# Mutating a nanobody against a MobA-like NTP transferase domain

The target is a MobA-like NTP transferase domain-containing protein from Rhodobacterales.

Target sequence: MRLLAGICAAGNSSRMGFDKLSTPPSLHAPDTLLRRAITAAKGHDILVALPPDTHPYFASRRAILRPSDAFICVEQADEGLSATLKSLAQAAISGGYDGFITMLADLPFVTAAHLETLVVLFETFEGTQIVRAMSQSGRDGHPVIFPASVLPEFETLTGDHGAQDLIAKYGAKRVEMPSEAATWDMDTVEDWRQM

Starting nanobody, numbered sequentially along the chain: EVQLVESGGGLVQPGGSLTLSCAASGFTVSTNTMAWYRQAPGKKRELVAGISASGKAKYMDSVKGRFTISRDNAKNSVYLQMNSLRAEDTAVYYCATFRPLSEDSPDSFTLLWGQGTLVTVSS

All structures and binding outcomes here are computed predictions, not measurements.

## 1. K58T

Binder Lys58, in CDR2, forms a salt bridge with Glu123 on a target helix. For the K58T variant, the predicted affinity holds steady. Threonine hydrogen-bonds to the same glutamate, so a neutral polar contact seems sufficient in this pose. The starting nanobody remains the working design.

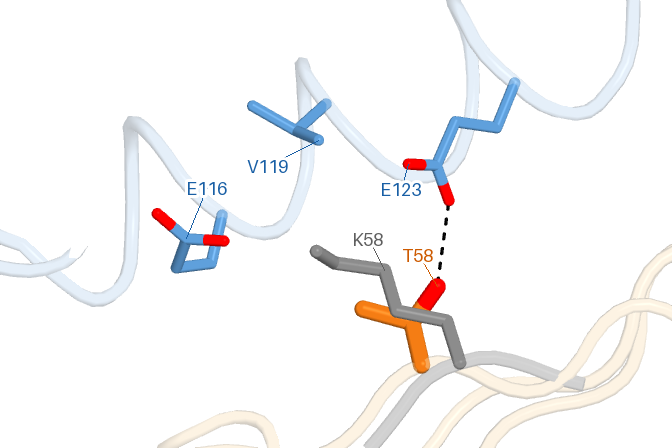
K58T beside target Glu116, Val119 and Glu123, with the old side chain gray, the new one orange and target residues blue. These views use one predicted model apiece and draw its polar contacts as dashes; only those that persist from model to model count as bonds in the text.

## 2. F109L

In CDR3, Phe109 rests against target Leu121, Phe125 and Lys173, while its backbone pairs with that of Arg174 and Glu176 on a target strand. The F109L variant is predicted to bind about as well. Leucine keeps the backbone bonds but packs only against Leu121, and binder Phe98 loses contact with target Val120. A smaller hydrophobe apparently suffices here, but the working design keeps phenylalanine.

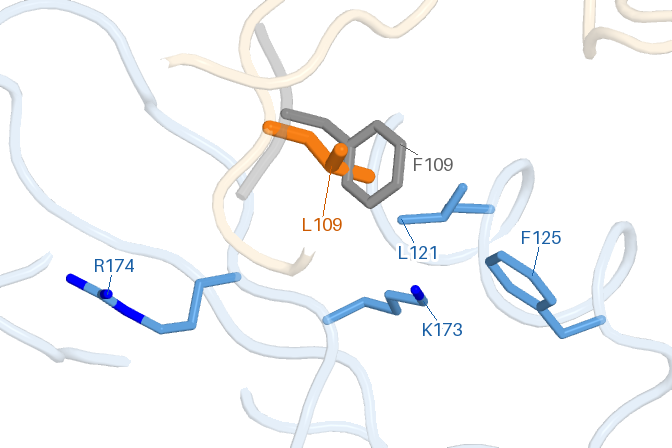
F109L with target Leu121, Phe125, Lys173 and Arg174.

## 3. D107Y

Asp107 of CDR3 lies against target Lys173, forms a salt bridge with it, and pairs with the backbone of target Arg174. With D107Y installed, the nanobody is expected to prove an inferior binder. Only the backbone bond survives, which suggests that the acidic side chain's hold on the lysine matters.

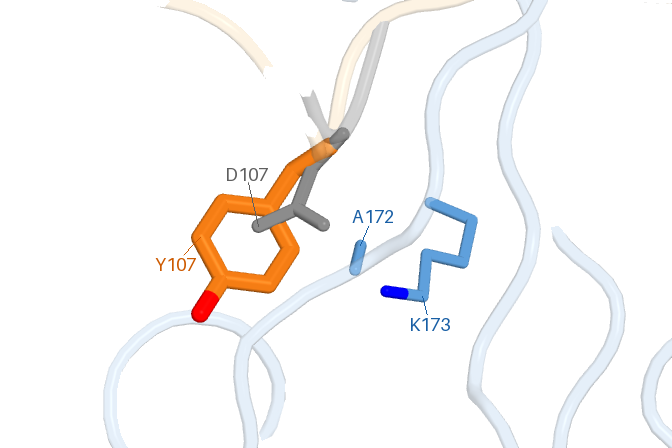
D107Y near target Ala172 and Lys173.

## 4. S108L

The next CDR3 residue, Ser108, only grazes target Met134 and Arg174. S108L yields a looser binder in the prediction. The candidate has no reliable pose to inspect, though leucine may be too bulky beside the paired backbones.

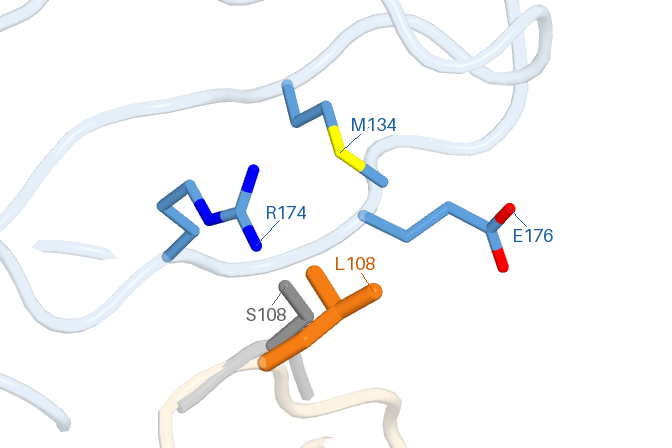
S108L with target Met134, Arg174 and Glu176.

## 5. F98S

Phe98 in CDR3 contacts Thr117, Val120 and Leu121 on the target helix and Val175 on the strand. F98S leaves the nanobody an equally good predicted binder, and it is not carried forward.

Serine hydrogen-bonds to target Thr124, and the pose shifts. Binder Tyr37 leaves target Thr117 to pack against Val120 and bond to Glu123, while binder Lys44 reaches the backbone of target Gly43. Binder Thr33 loses its bond to Thr124, and binder Leu47 comes off target Glu116. The new contacts seem roughly to offset the lost ones.

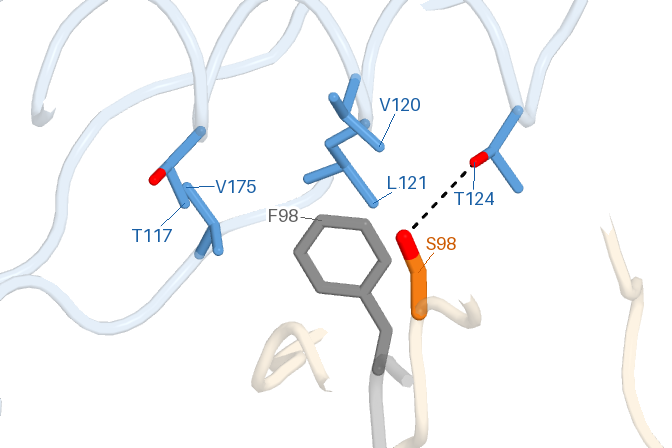
F98S among target Thr117, Val120, Leu121, Thr124 and Val175.

## 6. F109H

This mutation puts histidine in place of the binder ring that meets target Leu121, Phe125 and Lys173. For the F109H variant, the computed affinity declines sharply. No dependable pose emerges. Since leucine is tolerated in this background, histidine's polarity is the likelier problem on this greasy patch.

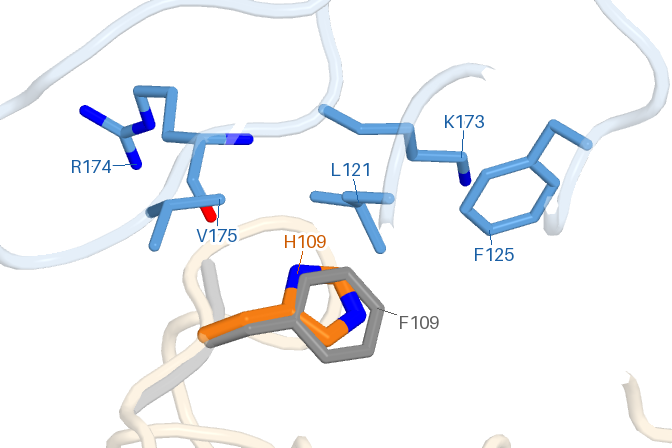
F109H with target Leu121, Phe125, Lys173, Arg174 and Val175.

## 7. S54N

Ser54 in CDR2 makes only glancing contact with target Glu126. The S54N variant is predicted to bind worse. Asparagine finds no consistent partner, although binder Leu101 now packs against target Glu176. These contacts do not explain the loss.

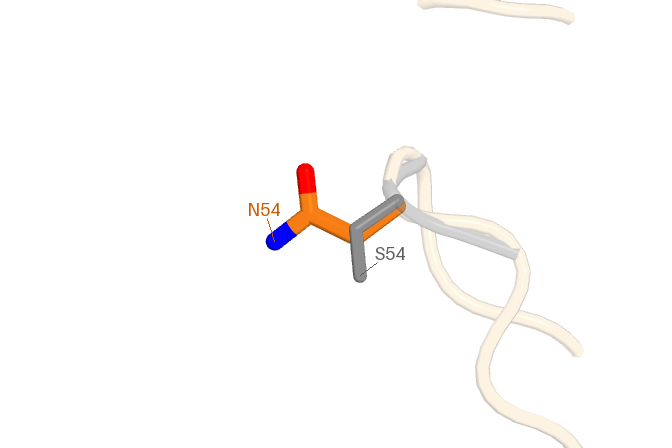
S54N, with the old binder superposed on the new pose and no target residue near enough to draw.

## 8. S108T

Threonine adds a methyl group to binder Ser108, which sits at the fringe of target Met134 and Arg174. With S108T installed, the nanobody is expected to be an equivalent binder. Threonine packs against both residues and hydrogen-bonds to Arg174. A small polar side chain seems to fit where leucine does not, but the added contacts bring no clear gain, and serine stays.

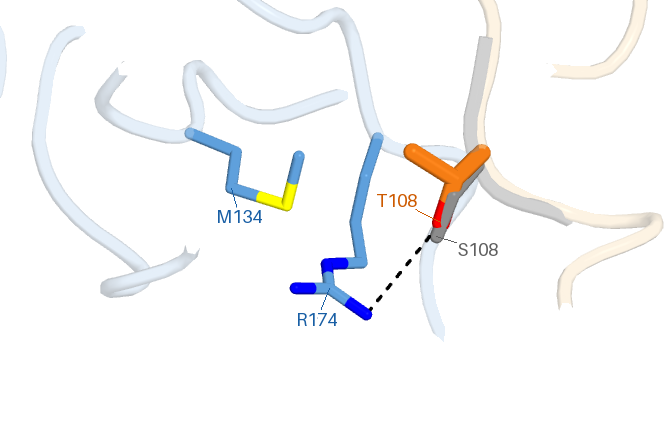
S108T beside target Met134 and Arg174.

## 9. F98N

Asparagine replaces binder Phe98, whose ring covers target Thr117, Val120, Leu121 and Val175. Applied to the starting nanobody, F98N yields a tighter predicted binder, which becomes the working design.

Asn98 hydrogen-bonds to target Thr124, and the pose shifts, with the same gains and losses at binder Thr33, Tyr37, Lys44 and Leu47 that serine produces. Unlike serine, however, asparagine still packs against Leu121. Making the polar bond while keeping some packing may be its advantage.

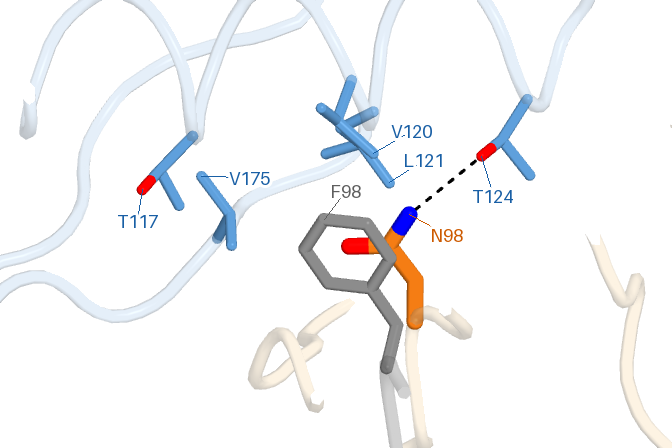
F98N among target Thr117, Val120, Leu121, Thr124 and Val175.

## 10. N98W

Binder Asn98, touching target Leu121 and bonded to Thr124, now becomes tryptophan. N98W leaves the nanobody a far weaker binder in the model. The indole packs against target Thr117, Val120 and Leu121 but makes no bond to Thr124. Binder Thr33, Tyr37 and Leu47 revert to their starting contacts, and Lys44 releases target Gly43. The large ring probably cannot be accommodated in the pose that asparagine allows.

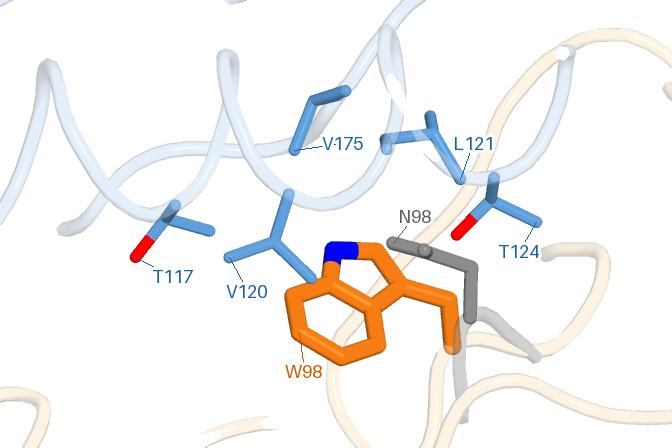
N98W with target Thr117, Val120, Leu121, Thr124 and Val175.

## 11. K58V

In the working design's shifted pose, binder Lys58 lies against target Glu126. For the K58V variant, the predicted affinity falls steeply. Valine loses that contact and only brushes target Glu123. Short and nonpolar, it probably suits this acidic spot poorly. The similarly sized threonine can hydrogen-bond, though it is tested only in the starting design.

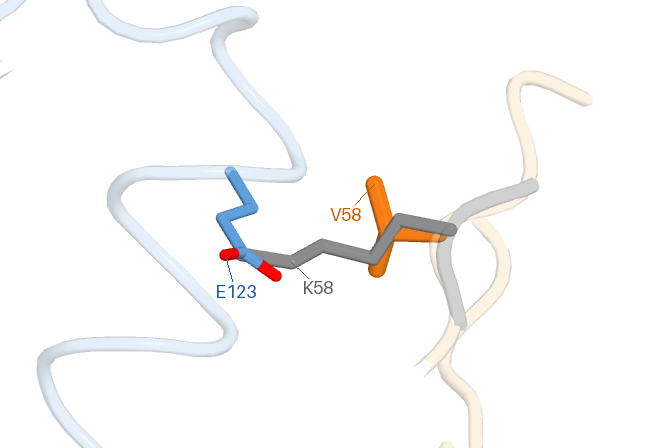
K58V near target Glu123, with the old binder superposed on the new pose.

## 12. F109E

Binder Phe109 still contacts target Leu121, Phe125 and Lys173 and pairs with the strand. The F109E variant is computed to bind worse. The candidate docks differently, with the backbone bonds at this position gone and glutamate scarcely reaching target Arg174. Despite the basic residues nearby, a carboxylate seems a poor substitute for hydrophobic packing.

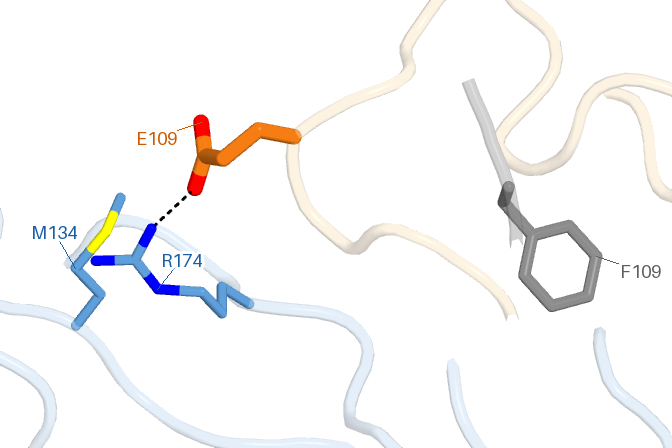
F109E near target Met134 and Arg174, with the old binder superposed on the new pose.

## 13. F109L

Leucine again replaces the binder ring facing target Leu121, Phe125 and Lys173, this time in a binder carrying Asn98. With F109L installed, the nanobody is predicted to be a far inferior binder. It settles into no trustworthy pose, although the same mutation is neutral in the starting design. Perhaps, with binder Phe98 gone, the interface depends more heavily on Phe109 as its hydrophobic anchor.

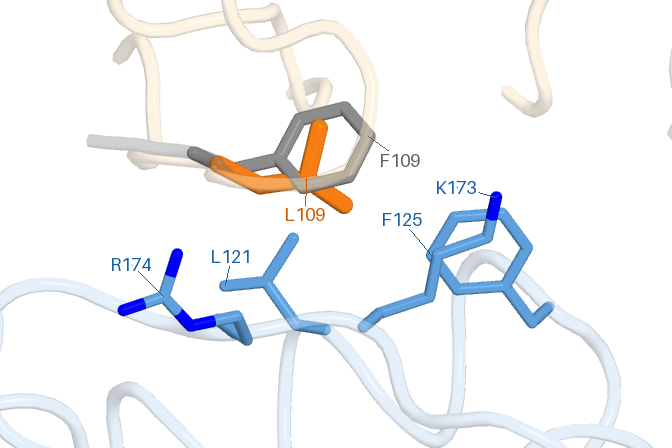
F109L in the Asn98 binder, with target Leu121, Phe125, Lys173 and Arg174.

## 14. D107M

Methionine removes the charge that binder Asp107 pairs with target Lys173. D107M yields a looser binder in the calculation. The backbone bond to target Arg174 persists, but the salt bridge and packing with Lys173 vanish. Binder Asn98 gains packing against target Thr124 and a bond to its backbone, evidently not enough to compensate. As with tyrosine, the lost charge pair is the likely cost.

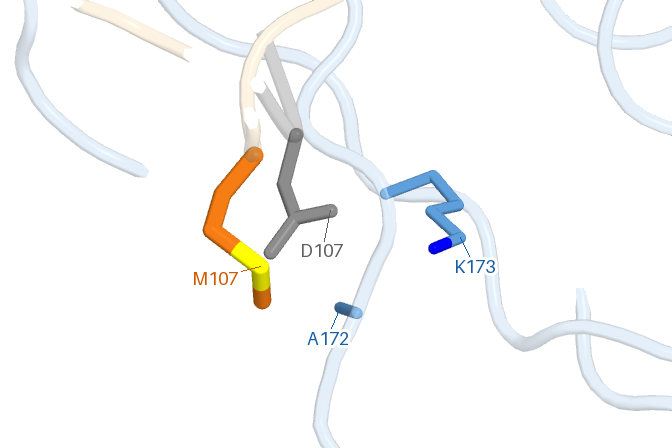
D107M near target Ala172 and Lys173.

## 15. F109W

Tryptophan enlarges the ring that binder Phe109 presents to target Leu121, Phe125 and Lys173. F109W leaves the nanobody a much weaker predicted binder. Its placement on the target is uncertain. Taken with the other substitutions here, this suggests a site that selects for size and shape as well as hydrophobicity.

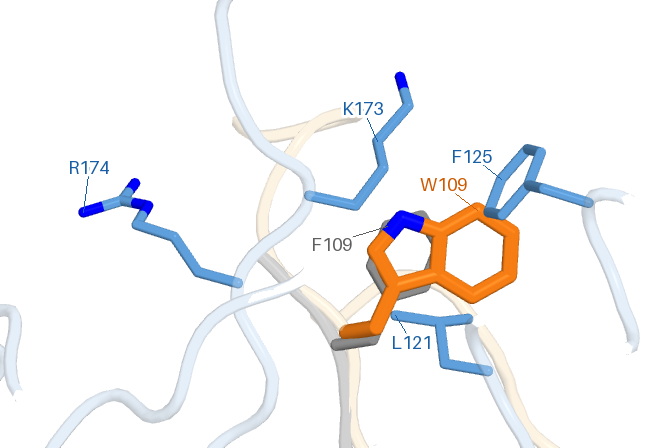
F109W with target Leu121, Phe125, Lys173 and Arg174.

## 16. L111F

Leu111 in CDR3 sits against Thr117 and Val120 of the target helix. For the L111F variant, the modeled affinity declines. Phenylalanine touches the same residues, but the pose moves. Binder Tyr37 and Lys44 lose the contacts gained with F98N, while Thr33 engages target Val120 and Thr124, and binder Leu47 returns to target Glu116. The extra bulk probably levers the nanobody out of its favored position.

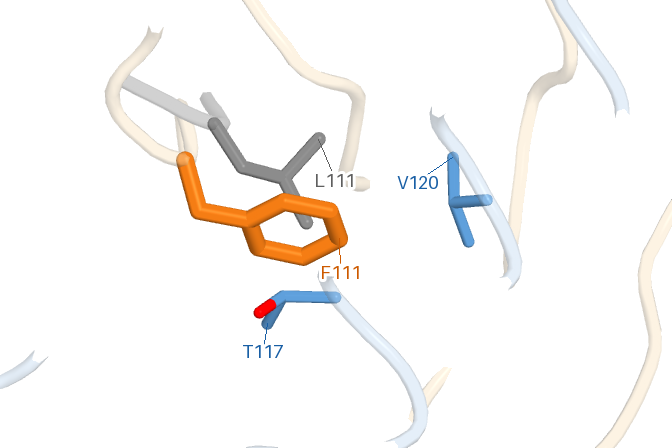
L111F against target Thr117 and Val120.

## 17. N98H

Histidine puts a polar ring where binder Asn98 meets target Leu121 and Thr124. The N98H variant is predicted to bind far worse. His98 packs against target Thr117, Val120, Leu121 and Val175 and bonds to the Thr117 backbone instead of to Thr124. The surrounding contacts rearrange just as with L111F. Plentiful local contacts apparently cannot make up for losing the working design's pose.

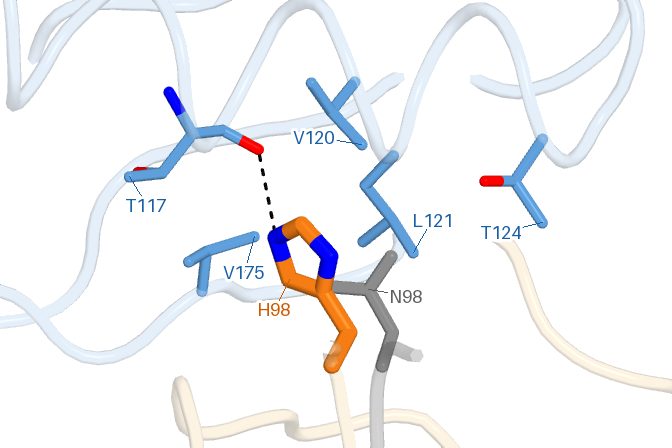
N98H among target Thr117, Val120, Leu121, Thr124 and Val175.

## 18. A53K

Ala53 in CDR2 has no persistent contact with the target. With A53K installed, the nanobody is expected to prove a superior binder, and the mutation is kept. Lysine has no steady partner either, so direct contacts do not explain the gain. Longer-range attraction to acidic target residues such as Glu123 and Glu126 is one possibility.

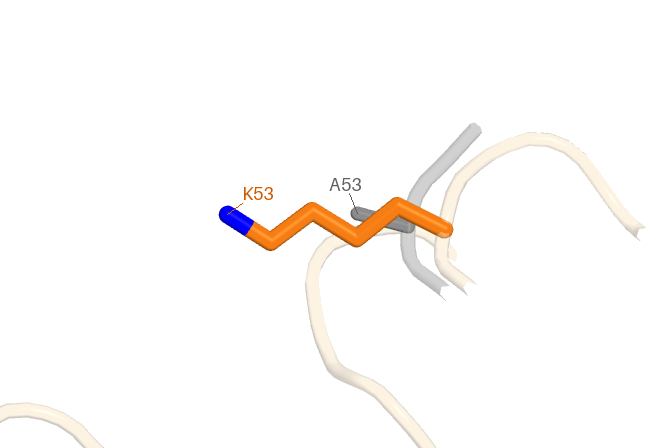
A53K, with no target residue near enough to draw.

## The final design and what the predictions favor

The best design carries F98N/A53K: EVQLVESGGGLVQPGGSLTLSCAASGFTVSTNTMAWYRQAPGKKRELVAGISKSGKAKYMDSVKGRFTISRDNAKNSVYLQMNSLRAEDTAVYYCATNRPLSEDSPDSFTLLWGQGTLVTVSS

It is predicted to bind far better than the starting nanobody, with moderate confidence in the modeled interface.

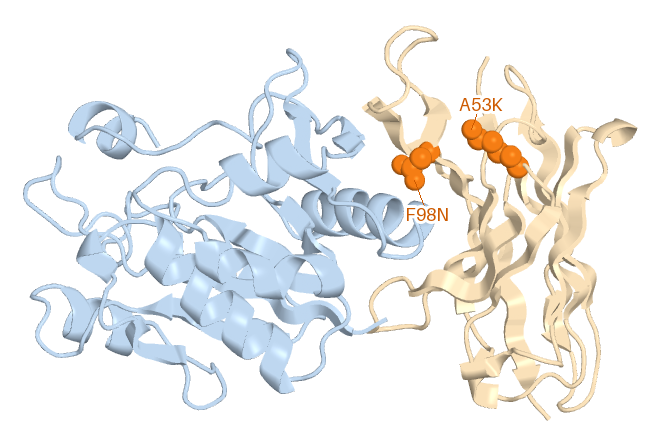
The final complex, with the target pale blue, the binder pale orange and the F98N/A53K side chains as orange spheres.

The predictions favor a binder that grips both the target's helix and its neighboring strand. Along the strand, binder residues 107 and 109 pair with the backbone of target Arg174 and Glu176. Position 107 does best with aspartate facing target Lys173, and position 108 with a small polar residue, serine or threonine. Position 109 favors phenylalanine against target Leu121 and Phe125, especially once the binder's Phe98 is gone.

On the helix, asparagine at binder position 98 bonds to target Thr124 while touching Leu121. In the resulting pose, binder Tyr37, Leu111 and Trp113 gather on target Val120. Binder Arg45 and Lys58 form salt bridges with target Glu116 and Glu126, respectively, and lysine is also favored at binder position 53 despite making no steady contact.

On the binder, the predictions argue against rings at 98 or 111, losing the acid at 107, leucine at 108, valine at 58, asparagine at 54, and polar or larger residues at 109. A substitution tolerated in one pose, such as F109L, needs checking again once the pose changes.